# Reading a Two-Helix Binder Against Nicotinamidase, One Substitution at a Time

A phenylalanine on an exposed strand is the landmark of this site: a flat, greasy ring with charged residues close by. The target is a bacterial nicotinamidase, an enzyme that converts nicotinamide to nicotinic acid. The binder is a 71-residue minibinder that lays two helices over the site. Every structure and every outcome here is computed, judged from modelled complexes and not measured in a laboratory.

Target sequence: MNALILVDIQYDFCTGGALAVPDAEAILPAVLAEAKTGYDVIVATQDFHPAGHQSFARVHPDQKPGDFISLHGRPQVLWPDHCVQGTRGAAFHDALAEIPLDAVFQKGTDPEVDSYSGFFDNGRGDERGPSTGLDAWLKARGVTDVTVVGLATDYCVKATAVDANALGYRTTVLKAGVRGVNLQPGDSEAALAGMASAGITIR

Starting binder sequence: QRSPEEERREEIRWLIQRIEDLLDQLAMAIRRFREAAAKGDPRRAKKDSELIKMIIKLIARAIKKLIKLLQ

Here is the predicted structure of the unmutated complex.
Amino acid sequence: MNALILVDIQYDFCTGGALAVPDAEAILPAVLAEAKTGYDVIVATQDFHPAGHQSFARVHPDQKPGDFISLHGRPQVLWPDHCVQGTRGAAFHDALAEIPLDAVFQKGTDPEVDSYSGFFDNGRGDERGPSTGLDAWLKARGVTDVTVVGLATDYCVKATAVDANALGYRTTVLKAGVRGVNLQPGDSEAALAGMASAGITIR
Amino acid sequence: QRSPEEERREEIRWLIQRIEDLLDQLAMAIRRFREAAAKGDPRRAKKDSELIKMIIKLIARAIKKLIKLLQ
């Protein structure tokens, strides 16, 4: 069975949002078209932070968005406040109302660890982070194949697709359905190339 | 439920991906260190060097675990 996973298509990652992804809305026609091709299930992941989340630069003295720190024994890029629970920024883009979602999986709800993957929160030190429940939910429905779209190619999309591949799903990323942050030029292209080299289909 | 061999293969794939991610983060930390040194920002350069050391330790432990699983 085939699942479509919509990663973090939320207002804070779109134009005018707190952590706007360049050209984010350009994914929407491809996402909407893909959702109509006959997937057995369609799910969304949602970045969903408490207001004082430790990934926010604001809560660290003398730090700015883009700074790189140690958080619980792991490297952590700091972000502007974004996808804060109860805000418009955390809400899905209105275009998703056209898509009949079967489930939503919230991530990054622990104030102490960030979460890029739709499958797991970030870990501490050498430990894998806790599951979001997405894998169990898909396995219970006999899902073997996943297609990943959304935001951002070089962060949450990459992490989600890589986790799906490691968990044994036949994984596809729809290129027209993703856009990247590109903190460094070429980060999106490098992420896609890395996913392809790991056996993920880039379509 | 998942067989022990399936669990081992998943752990191997996860460790390989974790090592690749850590290598990308190491490259970023090294770049930031070089930029801080070039700008004469010793406080930032010190923070970046501590991140480099931490990432190297994380990579070393992940590699050790991977080697045990591949035996």
């Amino acid at each position: 069975m085939n699942a479509l996973i919509l990663v973090d298509i939320q207002y804070d990652f779109c134009t005018g949002g707190a952590l706007a992804v360049p050209d984010a809305e350009a994914i929407l026609p491809a996402v909407l078209a893909e959702a109509k091709t006959g997937y057995d299930v369609i799910v969304a992941t949602q970045d969903f932070h408490p207001a004082g989340h430790q990934s926010f630069a604001r809560v660290h003295p003398d730090q700015k968005p883009g700074d790189f720190i140690s958080l619980h024994g792991r490297p952590q890029v700091l972000w502007p406040d974004h996808c804060v629970q109860g805000t418009r920024g955390a809400a899905f883009h209105d275009a998703l109302a056209e898509i009949p979602l079967d489930a939503v999986f919230q991530k990054g709800t622990d104030p102490e660890v960030d979460s890029y993957s739709g499958f797991f929160d970030n870990g501490r030190g050498d430990e894998r982070g806790p599951s979001t429940g997405l894998d169990a939910w898909l396995k219970a429905r006999g899902v073997t194949d996943v297609t990943v779209v959304g935001l951002a190619t070089d962060y949450c999309v990459k992490a989600t697709a890589v986790d799906a591949n490691a968990l044994g799903y036949r994984t596809t990323v729809l290129k027209a359905g993703v856009r990247g942050v590109n903190l460094q030029p070429g980060d999106s292209e490098a992420a896609l190339a890395g996913m392809a080299s790991a056996g993920i289909t880039i379509r | 439920q998942r067989s022990p061999e399936e669990e081992r293969r998943e752990e191997i794939r996860w460790l390989i991906q974790r090592i690749e991610d850590l290598l990308d983060q190491l490259a970023m930390a090294i770049r930031r260190f070089r930029e801080a040194a070039a700008k004469g920002d010793p406080r930032r350069a010190k923070k970046d060097s501590e991140l480099i050391k931490m990432i190297i330790k994380l990579i070393a432990r992940a590699i050790k675990k991977l080697i045990k699983l591949l035996q």

The landmark is the target's F68. Around it lie P75 and V77 on strands, the acids D67 and D126, and the bases K158 and R128. Helix 1 of the binder runs from this patch toward the target's A166, and helix 2 covers F68, P75 and D126. The starting design is the first working design. Each variant is compared with the working design of the moment and replaces it only if it is predicted to be better.

## 1. R2Y

Does R2Y disrupt the binder's association with the target? R2 sits in the loop before helix 1 and has no lasting contact with the target.

Prediction: No, association is essentially unaffected, and the working design stays. Y2 finds no stable partner either. A likely reason is that a side chain touching nothing has little to lose or give.

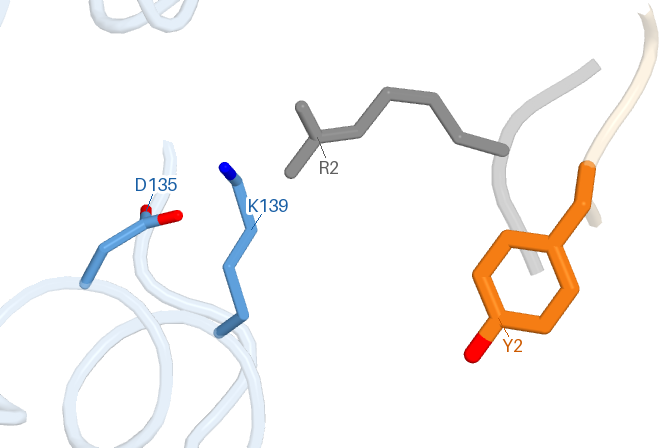
Close-up of R2Y near target residues D135 and K139, with the old side chain in gray, the new one in orange and the target in blue. The close-ups each come from a single predicted structure, whose polar contacts are dashed; the discussion ignores those that don't recur across predictions.

## 2. Q17R and R31F

Quick sanity check on Q17R with R31F: gain, loss, or wash? Both residues are on helix 1. Q17 rests against the target's V162, and R31 against its Q184.

Prediction: Wash. The working design is kept. R17 still touches V162, adds D163 and A166, and forms a salt bridge with D163, while F31 has only a marginal contact with Q184. Perhaps the new charge pair is offset by the weaker contact at 31, but the two substitutions are not separated.

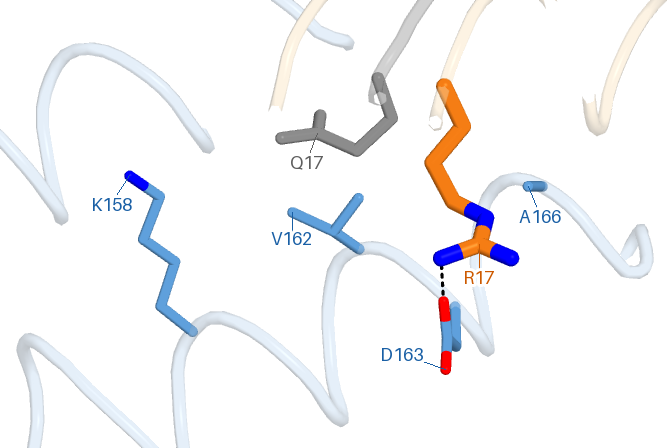
Close-up of Q17R with target residues K158, V162, D163 and A166.

## 3. R61F

Is binding to the target preserved in the R61F variant? R61, on helix 2, lies against the target's D126 and forms a salt bridge with it.

Prediction: No, it's sharply reduced, and the working design stands. The model does not settle on a reliable placement for F61. The probable cause is charge: phenylalanine has none, so it cannot pair with an acid as arginine does.

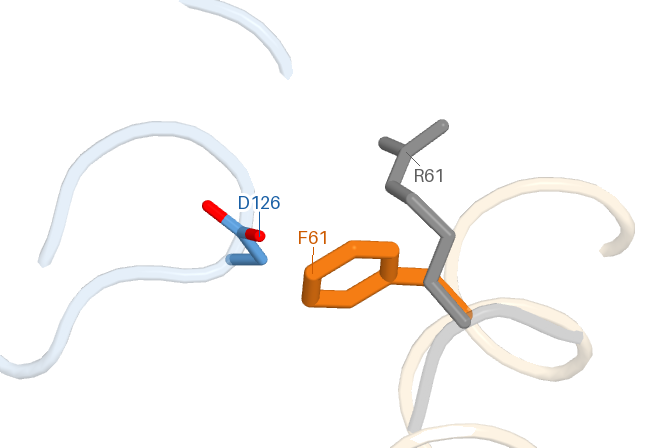
Close-up of R61F beside target residue D126.

## 4. L51F and L58I

Does L51F together with L58I disrupt the binder's association with the target? Both leucines are on helix 2. L51 covers the target's F68, I69 and S70, and L58 sits against G125.

Prediction: Yes, association is heavily disrupted, so neither substitution is carried forward. F51 holds F68 and picks up P75 but leaves I69 and S70, and I58 moves from G125 to P75. K47 gains a salt bridge with D67, yet A29 loses F68. The greasy surfaces probably no longer fit together as well, though this pair cannot say which substitution does the harm.

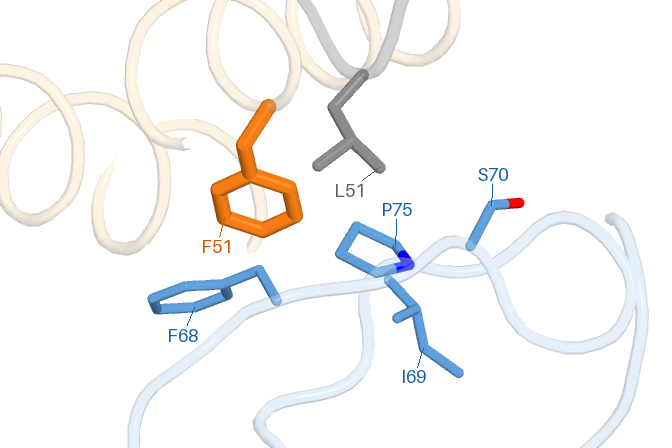
Close-up of L51F with target residues F68, I69, S70 and P75.

## 5. D21Q

Quick sanity check on D21Q: gain, loss, or wash? D21, on helix 1, forms a salt bridge with the target's K158.

Prediction: Wash. The working design is unchanged. Q21 has no lasting contact, and R18 also loses its salt bridge with D126. One plausible explanation is backup: the binder's D24 pairs with K158 too, so that lysine still has an acidic partner.

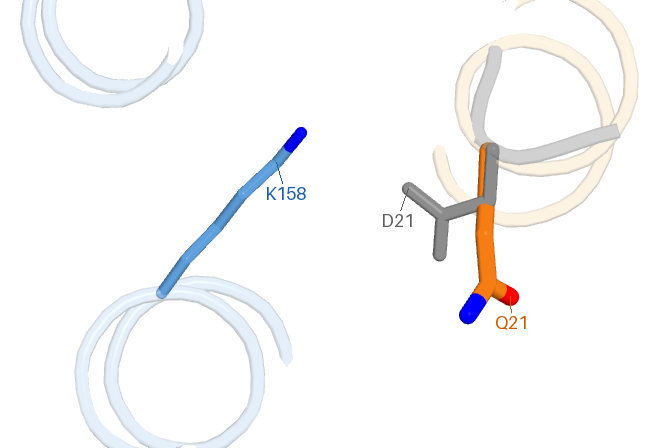
Close-up of D21Q near target residue K158.

## 6. R13Q

Is binding to the target preserved in the R13Q variant? R13, on helix 1, rests on the target's A166, and its side chain hydrogen-bonds to that residue's backbone.

Prediction: Yes, essentially preserved, with no change of working design. Q13 still touches A166 but loses the hydrogen bond. The bond may therefore add little here beyond the contact itself.

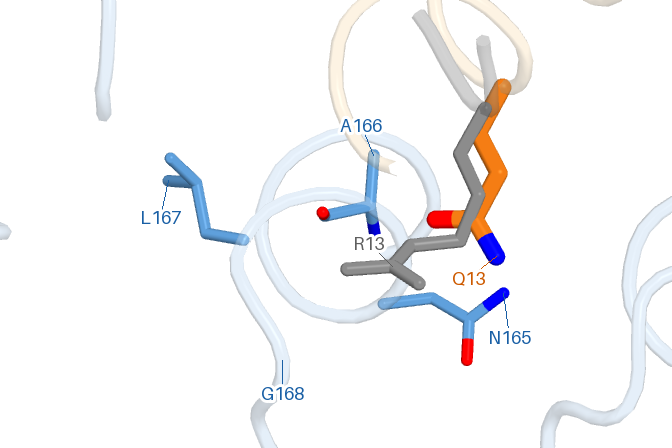
Close-up of R13Q with target residues N165, A166, L167 and G168.

## 7. R18W and Q25F

Does R18W together with Q25F disrupt the binder's association with the target? Both are on helix 1. R18 has a salt bridge with the target's D126 and a side-chain hydrogen bond to the backbone of G125, but it also sits near the like-charged R74. Q25 touches F68 and P75.

Prediction: No, association is roughly unaffected, and the working design remains. W18 now lies against R74, F25 keeps both of its neighbors, and L58 reaches D126. The added aromatic surface may make up for the lost charge pair, but the two effects are not separated.

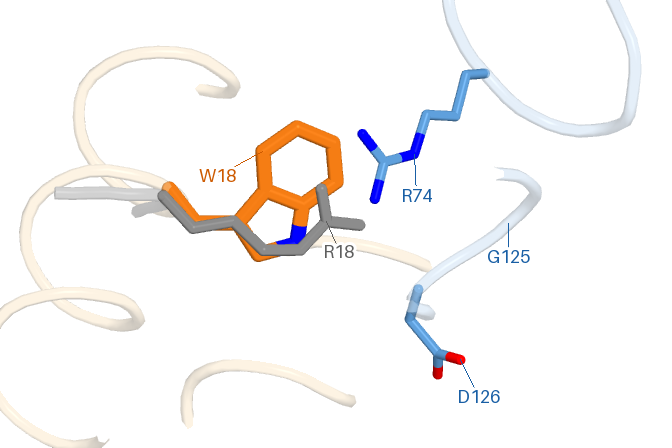
Close-up of R18W with target residues R74, G125 and D126.

## 8. Q17E and R61K

Quick sanity check on Q17E with R61K: gain, loss, or wash? Q17 on helix 1 touches the target's V162. R61 on helix 2 holds D126 through contact and a salt bridge.

Prediction: Loss. The working design is retained. E17 still touches V162. K61 stays against D126 without the salt bridge, and R18 loses its own bridge to the same acid. W14 gains F120 and D163, which evidently does not compensate. Weaker charge pairing at D126 is the likeliest reason, though Q17E could contribute.

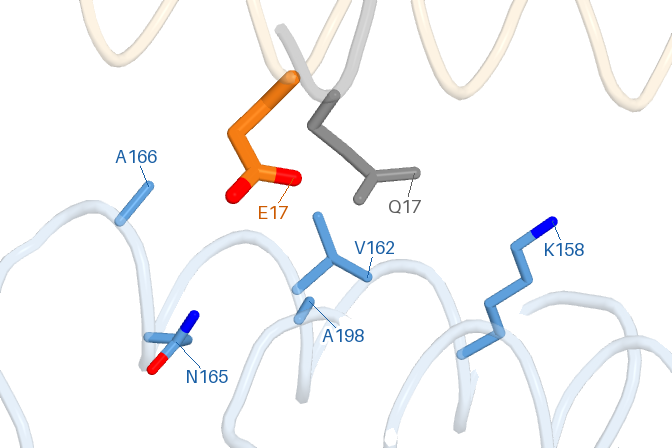
Close-up of Q17E with target residues K158, V162, N165, A166 and A198.

## 9. R31Y and R61D

Is binding to the target preserved in the variant carrying R31Y and R61D? R31 on helix 1 lies against the target's Q184, and R61 on helix 2 pairs with D126.

Prediction: No, it's greatly reduced, and the working design stays. Neither Y31 nor D61 is placed with confidence. Like charges repel, so an aspartate facing D126 is the natural suspect, although R31Y came along with it.

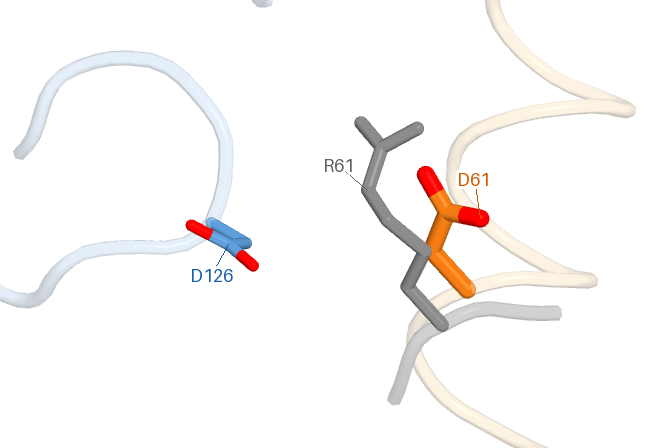
Close-up of R61D beside target residue D126.

## 10. L58I

Does L58I disrupt the binder's association with the target? L58, on helix 2, sits against the target's G125.

Prediction: Yes, association is strongly disrupted, and leucine is kept. I58 touches P75 instead of G125, and A29 loses F68. Isoleucine is as greasy as leucine but branches closer to the backbone, so shape is the likely issue. Tested alone, this substitution is enough to cause a large predicted loss, while L51F remains unjudged.

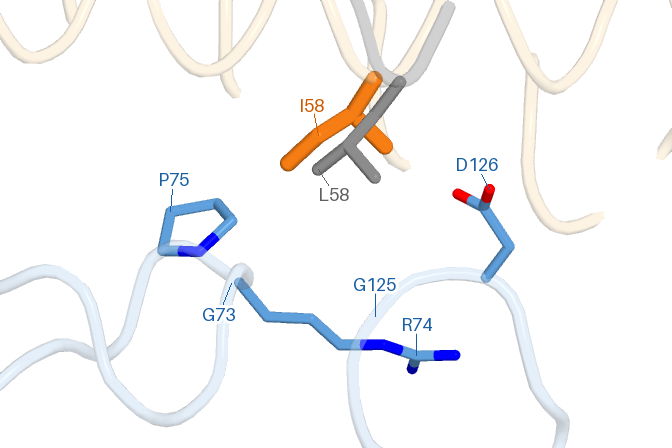
Close-up of L58I with target residues G73, R74, P75, G125 and D126.

## 11. R32Y

Quick sanity check on R32Y: gain, loss, or wash? R32, on helix 1, touches the target's F68, and its side chain hydrogen-bonds to the backbone of G66.

Prediction: Loss. Arginine stays in the working design. Y32 keeps F68 and adds Q184 but drops the bond to G66. Elsewhere R13 loses its bond to A166, R18 its salt bridge with D126, and A29 its contact with F68. Tyrosine supplies a ring but not arginine's positive charge, which may matter at a site with acids nearby.

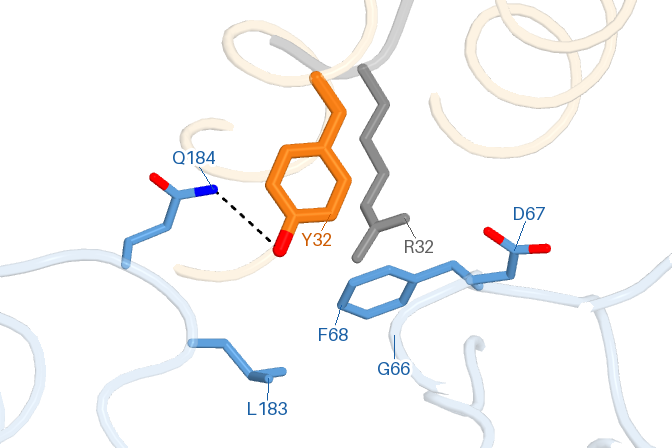
Close-up of R32Y with target residues G66, D67, F68, L183 and Q184.

## 12. Q25D

Is binding to the target preserved in the Q25D variant? Q25, on helix 1, rests against the target's F68 and P75.

Prediction: Preserved and improved. Q25D enters the working design. D25 touches the same two residues, so its own contacts do not explain the gain. The one other change is that R32 now reaches D67, where opposite charges could help, but that is a tentative reading.

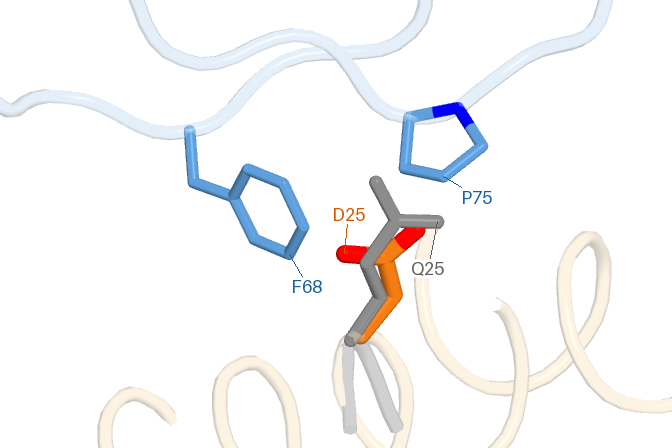
Close-up of Q25D with target residues F68 and P75.

## 13. L51W and L58S

Does L51W together with L58S disrupt the binder's association with the target? In the working design, L51 on helix 2 covers the target's F68, I69, S70 and P75, and L58 touches G125.

Prediction: Yes, association is severely disrupted, and both leucines stay. W51 keeps only F68 and P75, S58 has no lasting contact, D25 leaves F68 and P75, and D21 loses its salt bridge with K158. Serine is small and polar, so it probably cannot replace leucine's greasy contact. The share due to L51W is unknown.

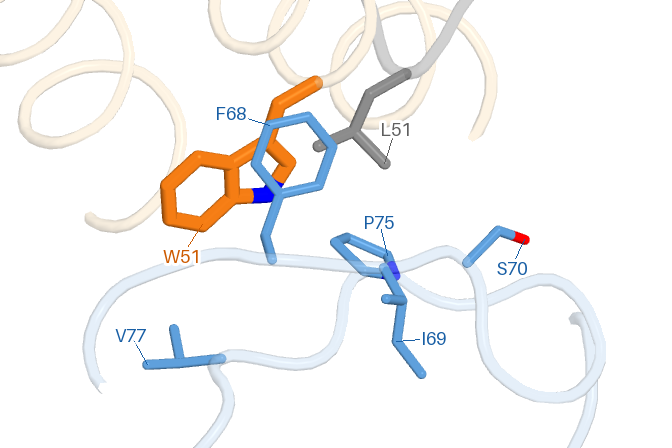
Close-up of L51W with target residues F68, I69, S70, P75 and V77.

## 14. M28Y and M54L

Quick sanity check on M28Y with M54L: gain, loss, or wash? M28 on helix 1 touches the target's F68. M54 on helix 2 spans S70, G73, R74 and P75.

Prediction: Gain. Both substitutions join Q25D in the working design. Y28 touches F68, V77 and Q184, and its side chain hydrogen-bonds to the backbone of G66. L54 keeps only G73 and R74. R44 gains a hydrogen bond to Q63, while R32 leaves F68. Tyrosine's combination of ring and hydroxyl plausibly helps, but the pair is not separated.

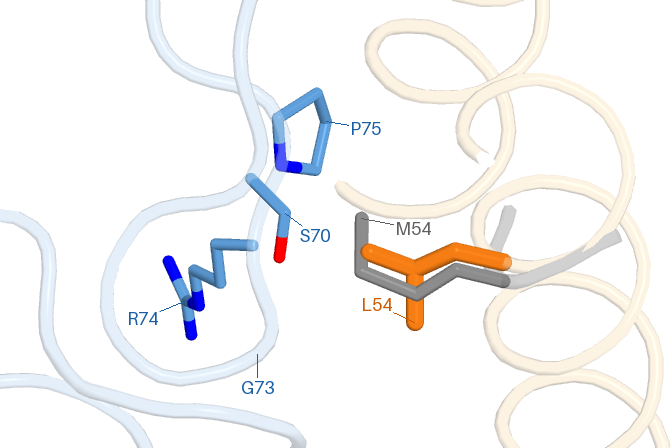
Close-up of M54L with target residues S70, G73, R74 and P75.

## 15. R2Y and E10I

Is binding to the target preserved in the variant carrying R2Y and E10I? R2, in the leading loop, still touches nothing. E10, on helix 1, has a salt bridge with the target's R128 and rests on L167.

Prediction: Preserved and improved. Both substitutions are carried forward. Y2 now hydrogen-bonds to D135 and K139 and lies against K139 and L167. I10 touches A166 and L167, and W14 gains F120, A166 and a hydrogen bond to D163. Two contacts are lost, D24 with K158 and R31 with Q184. More greasy surface near A166 and L167 is a reasonable explanation. R2Y alone made no difference in the starting design, but that does not settle how the credit divides here.

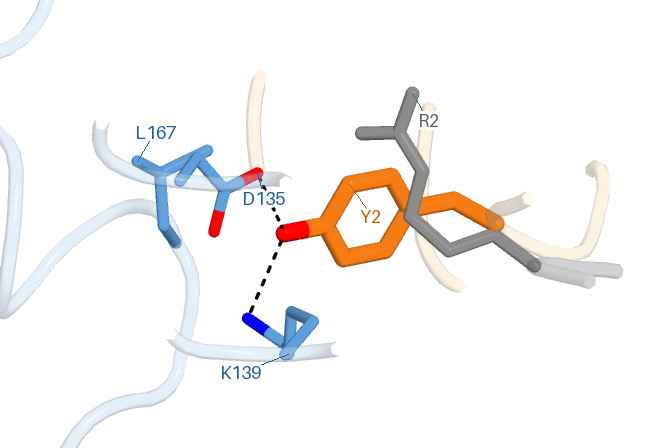
Close-up of R2Y with target residues D135, K139 and L167.

## 16. E11D and R61K

Does E11D together with R61K disrupt the binder's association with the target? E11 on helix 1 has no steady contact, while R61 on helix 2 still pairs with the target's D126.

Prediction: Yes, association is disrupted, and the working design holds. D11 gains a salt bridge with R128, and K65 gains one with D126. But K61 hardly meets D126, R18 loses its bridge there, and I10 leaves A166. Lysine has arginine's charge but not its broad, flat end group, which may be why it holds this acid less well.

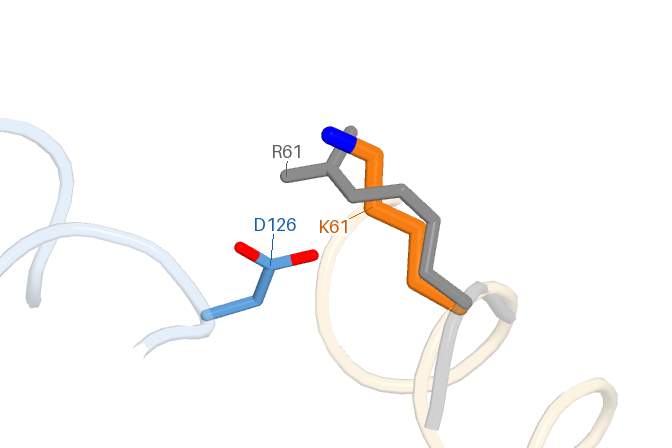
Close-up of R61K beside target residue D126.

## 17. Y28M and D48Y

Quick sanity check on Y28M with D48Y: gain, loss, or wash? Y28 on helix 1 touches the target's F68 and Q184 and hydrogen-bonds to the backbone of G66. D48 on helix 2 has no steady contact.

Prediction: Wash. The working design keeps Y28 and D48. M28 retains only F68, and Y48 now touches F68 as well. K47 gains a hydrogen bond to Q63, while R31 loses Q184 and R32 loses D67. A new aromatic contact from position 48 may offset the one given up at 28.

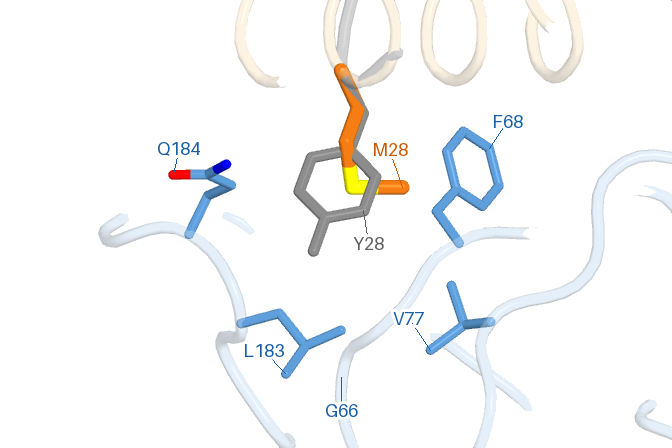
Close-up of Y28M with target residues G66, F68, V77, L183 and Q184.

## 18. W14M

Is binding to the target preserved in the W14M variant? W14, on helix 1, touches the target's F120, R128, A166 and L167 and hydrogen-bonds to D163.

Prediction: Yes, essentially preserved, and tryptophan stays. M14 keeps all four contacts and loses only the hydrogen bond. Methionine is also large and greasy, which probably explains why so little changes.

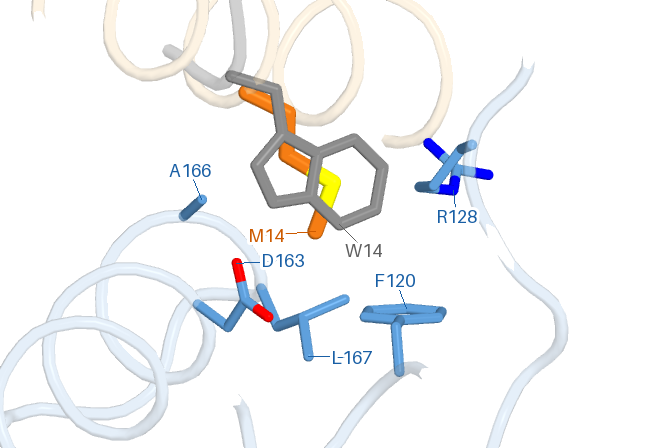
Close-up of W14M with target residues F120, R128, D163, A166 and L167.

## The best design

The best design carries R2Y, E10I, Q25D, M28Y and M54L, and is predicted to be far better than the start. Whether it binds in reality is unknown.

Final binder sequence: QYSPEEERRIEIRWLIQRIEDLLDDLAYAIRRFREAAAKGDPRRAKKDSELIKLIIKLIARAIKKLIKLLQ

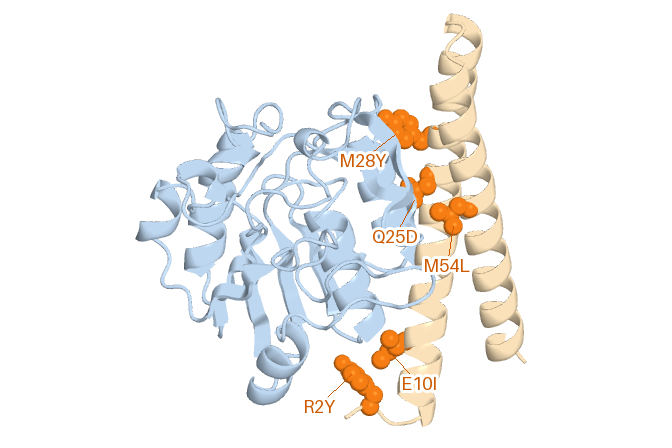
The whole final complex, with the target in pale blue, the binder in pale orange and the side chains that differ from the start as orange spheres.

## What this target wants from a binder

The predictions favor an arginine at position 61, facing the target's D126. Phenylalanine alone is far worse there, and the variants containing lysine or aspartate also lose, though those came with partners. Avoid removing or reversing this charge.

They also favor leucine at 58. Isoleucine alone costs a great deal, and serine appears only in a poor pair. Position 51 changed only alongside 58, so its leucine is best kept but remains unproven.

Around F68, arginine is favored over tyrosine at 32, and aspartate over glutamine at 25. Tyrosine at 28 and leucine at 54 improved the design together, but methionine at 28 did no harm when tyrosine arrived at 48, so tyrosine at 28 looks useful but not essential.

At the far end of helix 1, tyrosine at 2 and isoleucine at 10 are favored as a pair, near A166, L167 and K139.

Other positions look forgiving: glutamine is tolerated at 13 and 21, and methionine at 14. A new contact in a model is not a gain by itself, and losing one is not always a loss.